Our target is FlgB from Deltaproteobacteria, a rod protein of the flagellar basal body. The site is mostly helical, with hydrophobic side chains lying among charged ones.

Here is the target: MKTDFTVSVLAKAMNLRLQKHSAIASNLANADTPGFRPRSVSFEESLQQAVERRDTRQLGGLQARIEITDDGVPRLDGNSVSVDKQMAEMTENSTVYSATAEFLRRKLGMIKRVIE

And here is our starting minibinder, 94 residues long: DEEEKEEKIEKATKLFAKALEKIRDKAKKKGKLPLEDIEETYDEVEEEMEEEEKDEIYDDFIIYFAIFLNQGNVYKAKSVKESVKKFKKFLKNN

Every structure and binding effect I describe is a computational prediction, not a measurement. Each candidate is built on the working design, meaning the best so far, and compared with it. Changed residues always belong to the binder, and the partners I name for them belong to the target.

## Candidate 1: Position 38

We begin in helix 2, where Ile38 grazes the target's Ala99 and Phe103. Introducing Ile38→Met is predicted to lower binding. Methionine grazes only Ala99, and the binder's Leu35 loses Thr95, so the longer, unbranched chain may fit less neatly.

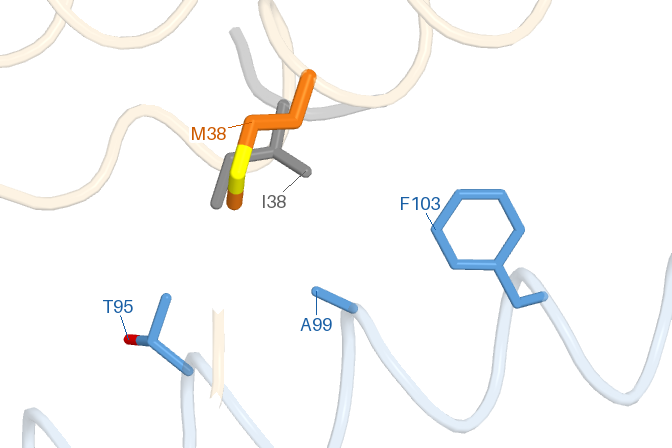
Ile38→Met beside Thr95, Ala99 and Phe103, with the old side chain gray, the new one orange and target residues blue. Here and below, any dashes link polar atoms that lie close in one sampled model; a bond that most other predictions lack is treated as absent in the text.

## Candidate 2: Positions 39, 65, 67 and 94

Now take Glu39→Asp, Phe65→Glu, Ile67→Val and Asn94→Arg. Glu39 sits near the like-charged Glu102, Phe65 rests on Phe103, Ile67 meets Gln48 and Val51, and Asn94 hydrogen-bonds to Arg54. If these changes were made, predicted binding would be severely compromised. No reliable bound structure emerges. I suspect the charge placed against Phe103, but nothing isolates it.

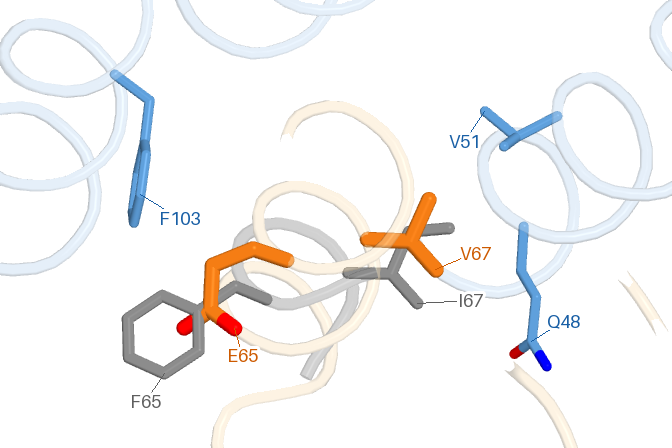
Ile67→Val and Phe65→Glu with target Gln48, Val51 and Phe103.

## Candidate 3: Positions 59 and 90

Asp59, in helix 3, lies near Asp4, touches Thr6 and forms a salt bridge with Lys107. Phe90, in helix 4, leans on Arg54. With Asp59→Gln and Phe90→Tyr, modelled recognition is poorer. Gln59 hydrogen-bonds to Lys107, while Tyr90 reaches Val51 and Glu52 and hydrogen-bonds to Arg54. Losing the salt bridge plausibly outweighs those gains.

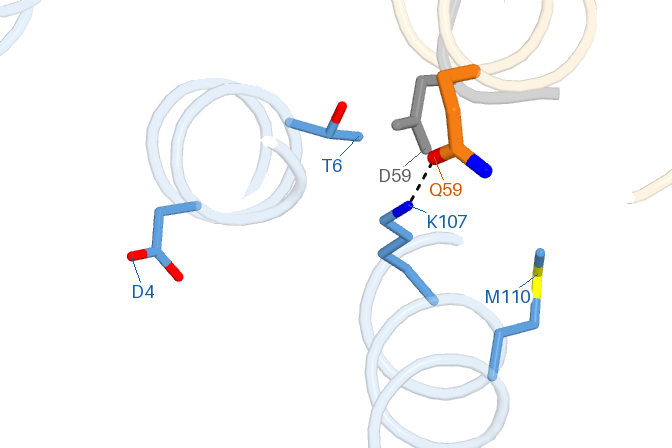
Asp59→Gln with target Asp4, Thr6 and Lys107.

## Candidate 4: Position 70

Asn70→Gln lengthens a helix 3 residue that hydrogen-bonds to Arg17. Against the working design, the prediction comes out better. Gln70 keeps the Arg17 bonds and adds one to Thr100, probably because the extra methylene extends the amide's reach. We carry this change forward.

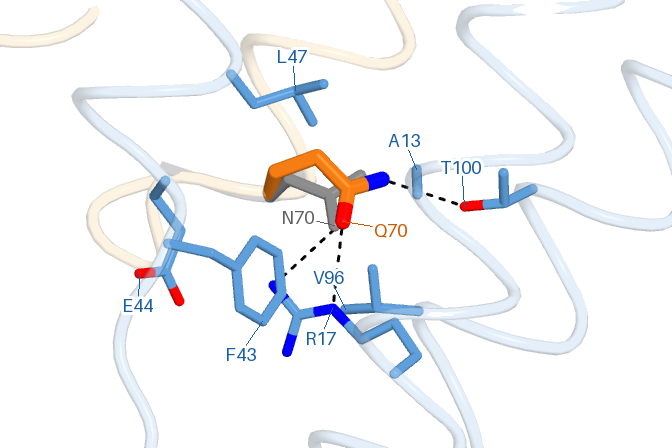
Asn70→Gln amid target residues including Arg17, Val96 and Thr100.

## Candidate 5: Positions 33, 42, 58 and 62

Next come Leu33→Trp, Tyr42→His, Tyr58→Gln and Ile62→Leu. Leu33, in a loop, brushes Thr95, Tyr58 covers Met110, and Tyr42 and Ile62 press against Phe103. Checked computationally, this looks like a major downgrade, with no dependable placement of the binder. Disturbing several hydrophobic contacts together may be the cause.

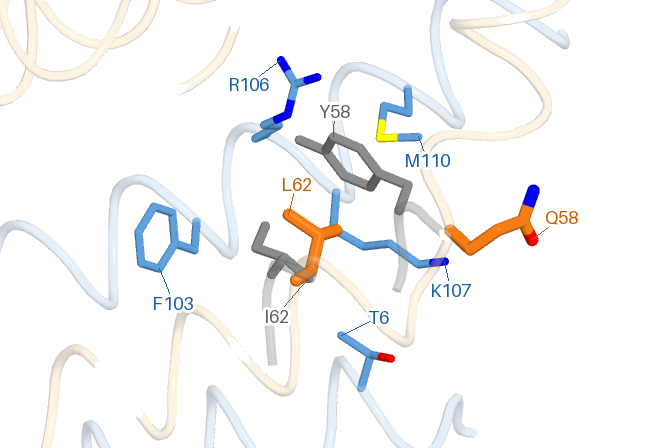
Ile62→Leu and Tyr58→Gln with target Thr6, Phe103 and Met110.

## Candidate 6: Position 86

Lys86, in helix 4, touches Gln48 and pairs with Glu52. Introducing Lys86→Glu is expected to weaken binding. The salt bridge gives way to neighbouring negative charges, so repulsion from Glu52 is the likely reason.

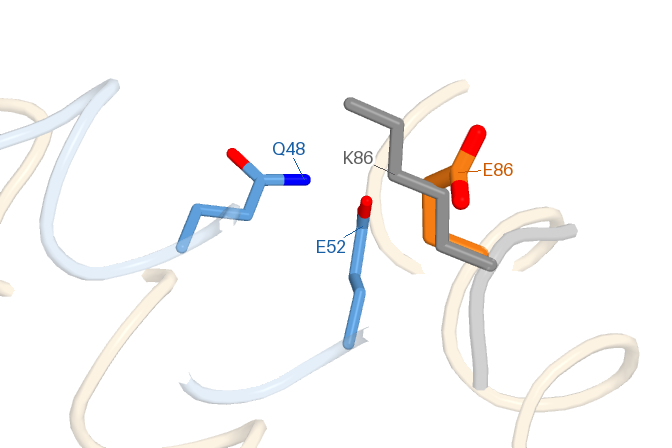
Lys86→Glu with target Gln48 and Glu52.

## Candidate 7: Positions 42 and 46

In helix 2, Tyr42 lies against Phe103 and Glu46 forms a salt bridge with Arg106. If Tyr42→Phe and Glu46→Leu were made, computed binding would improve. Phe42 contacts both Phe103 and Arg106, while Leu46 finds no lasting partner. A less polar surface may suit this patch, though the contacts don't explain why losing a salt bridge is affordable. We keep both changes.

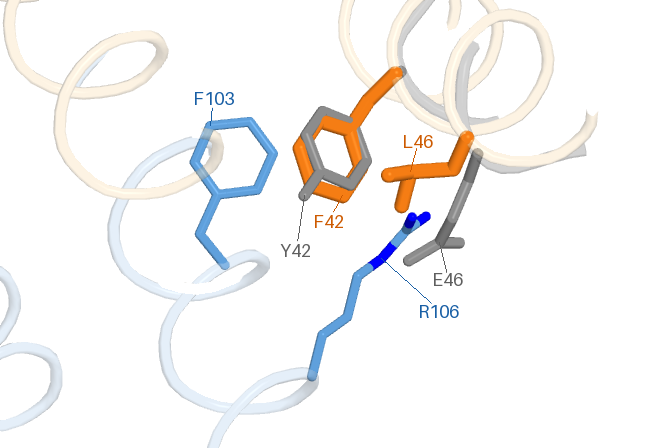
Tyr42→Phe and Glu46→Leu with target Phe103 and Arg106.

## Candidate 8: Positions 33, 58, 62 and 90

Consider Leu33→Glu, Tyr58→Glu, Ile62→Val and Phe90→Leu. Leu33 skims Thr95, Tyr58 meets Met110, Ile62 meets Phe103, and Phe90 now spans Val51, Glu52 and Arg54. In this variant, predicted recognition is far poorer. Glu58 still reaches Met110, but Glu33 has no stable partner, and Val62 and Leu90 make only glancing contacts. Thinner packing probably contributes.

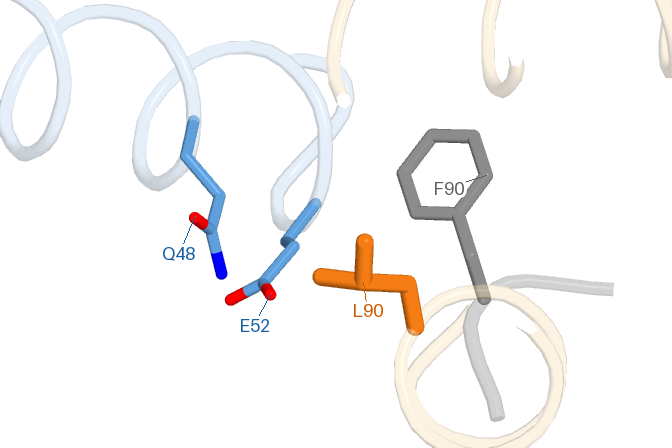
Phe90→Leu with target Gln48 and Glu52, the old binder laid onto the new pose.

## Candidate 9: Position 64

Tyr64→Phe removes the hydroxyl from a helix 3 ring resting on Val51. Set beside the working design, predicted binding is about equivalent. Phe64 still rests there, suggesting the hydroxyl adds little. Tyrosine stays.

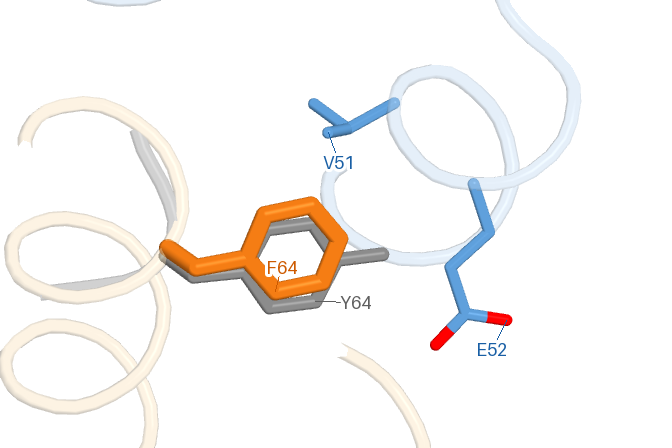
Tyr64→Phe with target Val51 and Glu52.

## Candidate 10: Positions 33, 58, 60 and 90

Here we have Leu33→Tyr, Tyr58→Trp, Asp60→Ser and Phe90→Leu. Leu33 and Asp60 brush Thr95 and Arg54 respectively, Tyr58 touches Met110, and Phe90 covers Val51, Glu52 and Arg54. In silico, this looks like a steep step down. Trp58 adds Phe103 and Arg106, but Tyr33 and Ser60 hold nothing steadily, and Leu90 merely grazes Glu52. As in candidate 8, losing the ring at 90 is a suspect, though never tested alone.

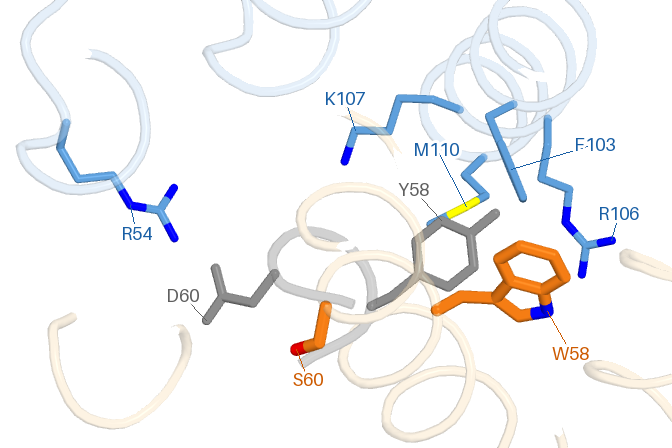
Tyr58→Trp and Asp60→Ser with target Arg54, Phe103, Arg106 and Met110.

## Candidate 11: Positions 86 and 90

On helix 4, Lys86 touches Gln48, and Phe90 lies across Val51, Glu52 and Arg54. Introducing Lys86→Arg and Phe90→Tyr is predicted to leave binding about the same. Arg86 gains a salt bridge to Glu52, and Tyr90 a hydrogen bond to Arg54. Competition from water may offset both. Neither change is adopted here.

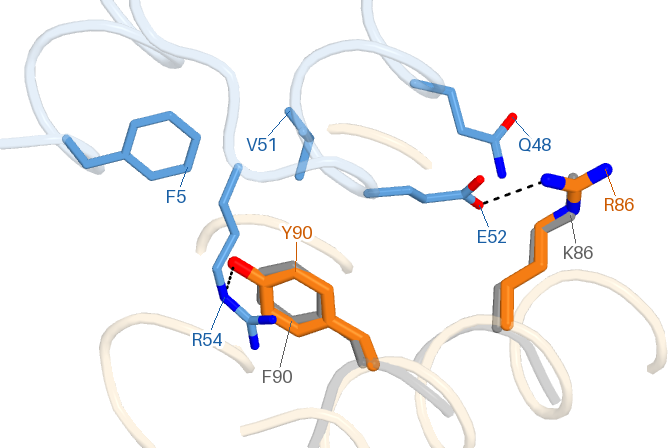
Phe90→Tyr and Lys86→Arg with target Gln48, Val51, Glu52 and Arg54.

## Candidate 12: Position 94

The binder's terminal Asn94 hydrogen-bonds to Arg54. If Asn94→Gln were made, modelled binding would be essentially untouched. Gln94 only skims Arg54, so that bond probably matters little. Asparagine remains.

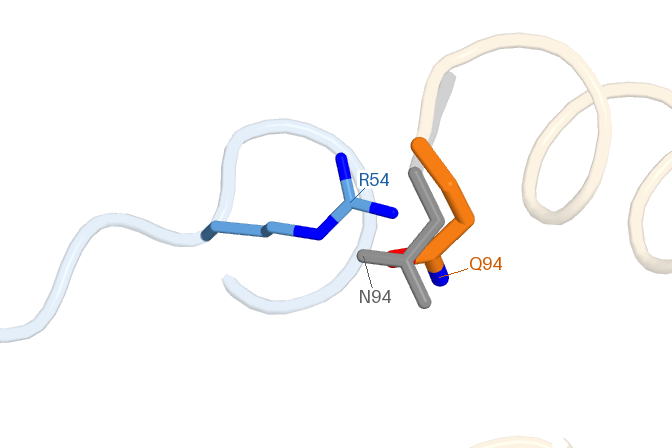
Asn94→Gln with target Arg54.

## Candidate 13: Positions 41, 62, 67 and 90

Now combine Thr41→Ile, Ile62→Thr, Ile67→Leu and Phe90→Tyr. Thr41, in helix 2, has no regular partner. Ile62 meets Phe103, Ile67 meets Gln48 and Val51, and Phe90 covers Val51, Glu52 and Arg54. In this variant, predicted recognition improves over the working design.

Ile41 stays off the target, Thr62 retains Phe103, Leu67 additionally reaches Leu47, and Tyr90 adds a hydrogen bond to Arg54. Leucine, branching farther from the backbone, may fill its hydrophobic patch better, but I cannot credit any one change. All four go forward.

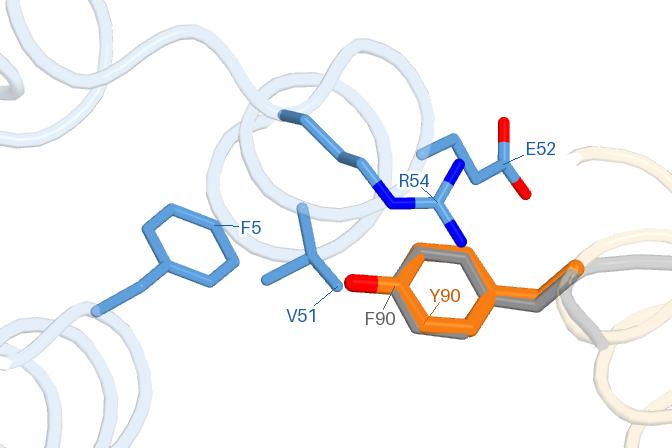
Phe90→Tyr with target Phe5, Val51, Glu52 and Arg54.

## Candidate 14: Positions 42, 59, 65 and 67

Take Phe42→His, Asp59→Leu, Phe65→Tyr and Leu67→Ser. Both phenylalanines press on Phe103, Asp59 bonds with Thr6 and Lys107, and Leu67 sits against Leu47, Gln48 and Val51. Against the working design, the prediction is far worse.

The binder shifts, although His42 and Tyr65 still meet Phe103. Leu59 trades the salt bridge for packing around Phe5 and Val9, and Ser67 offers only a hydrogen bond to Gln48. Losing both the charge pair and the leucine's packing is a plausible explanation.

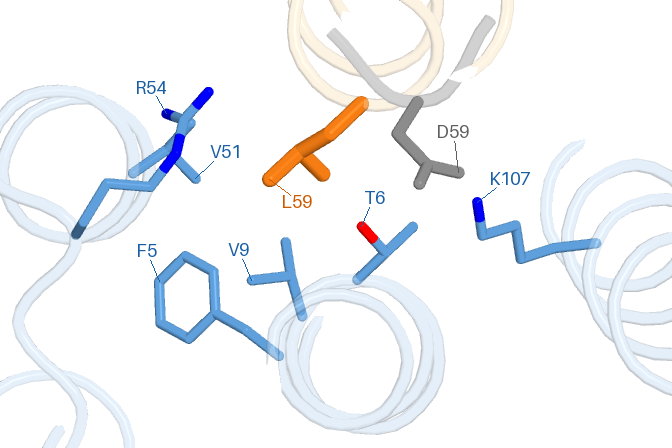
Asp59→Leu with target Phe5, Thr6, Val9, Val51 and Lys107.

## Candidate 15: Position 47

Glu47→Asp shortens a helix 2 residue with no persistent target contact. Checked computationally, it looks like a wash. Asp47 keeps the charge and also lacks a partner, which probably explains it. We retain glutamate.

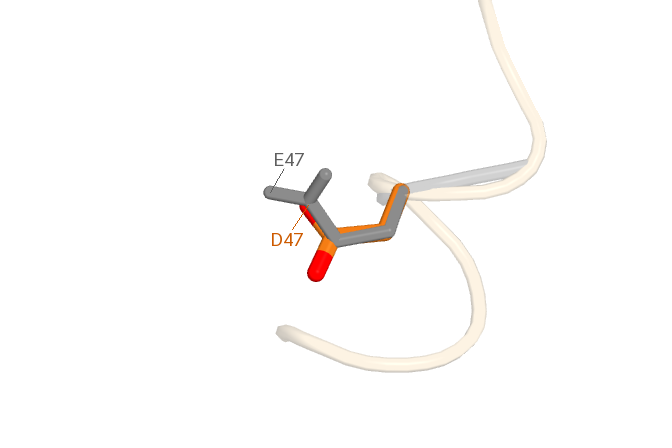
Glu47→Asp, with no target residue near enough to draw.

## Candidate 16: Positions 64 and 86

Tyr64 now hydrogen-bonds to Gln48 and rests on Val51, while Lys86 brushes Gln48 and Glu52. Introducing Tyr64→Phe and Lys86→Arg is expected to leave binding much as it is. Phe64 loses the hydrogen bond but touches Val51 and Glu52, and Arg86 bridges to Glu45 and Glu52. These polar contacts seem to count for little, and the working design stands.

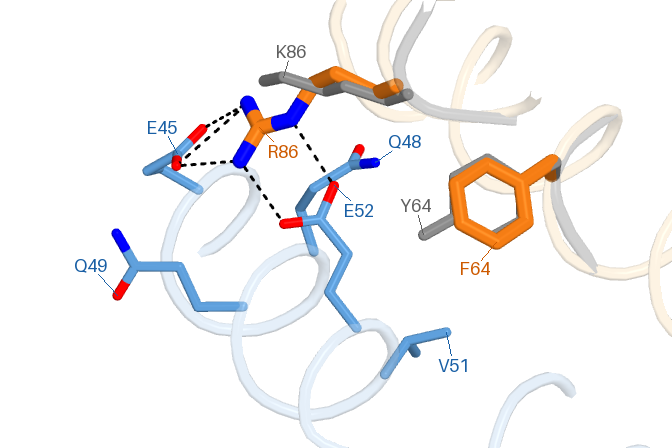
Tyr64→Phe and Lys86→Arg with target Glu45, Gln48, Val51 and Glu52.

## Candidate 17: Positions 2 and 90

Glu2, in helix 1, has no steady partner, while Tyr90 engages Val51, Glu52 and Arg54. If Glu2→Lys and Tyr90→Phe were made, predicted binding would hardly move. Lys2 stays unengaged, and Phe90 keeps the packing and the backbone hydrogen bond to Arg54. The ring apparently matters more than its hydroxyl. We take neither change.

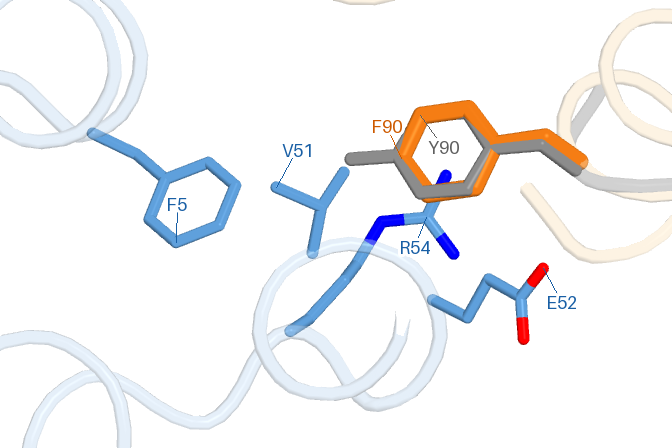
Tyr90→Phe with target Phe5, Val51, Glu52 and Arg54.

## Candidate 18: Positions 47 and 86

Glu47→Asp and Lys86→Arg pair a residue off the interface with one grazing Gln48 and Glu52. In this variant, computed recognition roughly equals the working design's. Asp47 remains unengaged, and Arg86 again bridges to Glu45 and Glu52, perhaps only repaying the cost of shedding water. Neither is kept.

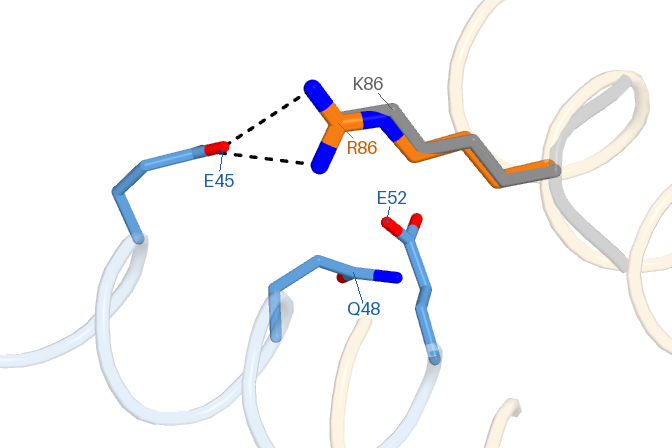
Lys86→Arg with target Glu45, Gln48 and Glu52.

## What this target wants

The best design overall is candidate 13, predicted to bind far better than the start. It carries Thr41→Ile, Tyr42→Phe, Glu46→Leu, Ile62→Thr, Ile67→Leu, Asn70→Gln and Phe90→Tyr.

Here is its sequence: DEEEKEEKIEKATKLFAKALEKIRDKAKKKGKLPLEDIEEIFDEVLEEMEEEEKDEIYDDFTIYFALFLQQGNVYKAKSVKESVKKFKKYLKNN

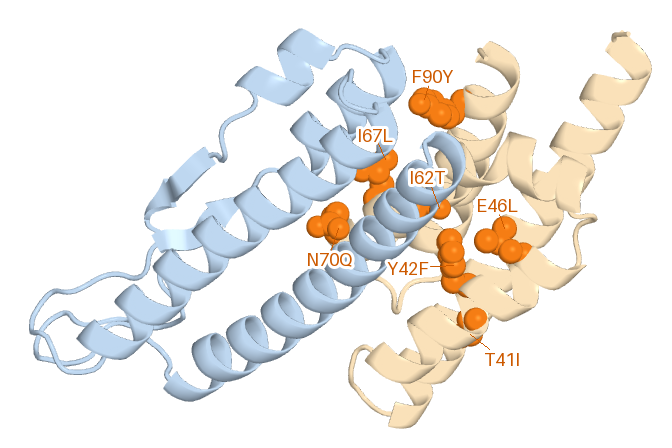
The whole final complex, with the target pale blue, the binder pale orange and side chains that differ from the start as orange spheres.

The predictions favor a largely hydrophobic face centred on the binder's helix 3. Phenylalanines at 42 and 65 meet the target's Phe103, with threonine acceptable beside them at 62. The binder's Tyr58 covers Met110, its Ile63 lies against Phe5, Val9 and Val51, and its Leu67 reaches Leu47. At binder positions 64 and 90, either phenylalanine or tyrosine serves.

Around that face, they favor glutamine at 70, long enough to link the target's Arg17 and Thr100, and probably aspartate at 59, opposite Lys107. Position 86 suits lysine or arginine, although arginine's extra salt bridges bring no predicted gain.

They argue against an acid at 86 and methionine at 38. More tentatively, because these changes came in groups, they discourage a charge against the target's Phe103, serine at 67, and giving up the aromatic rings at 58 and 90.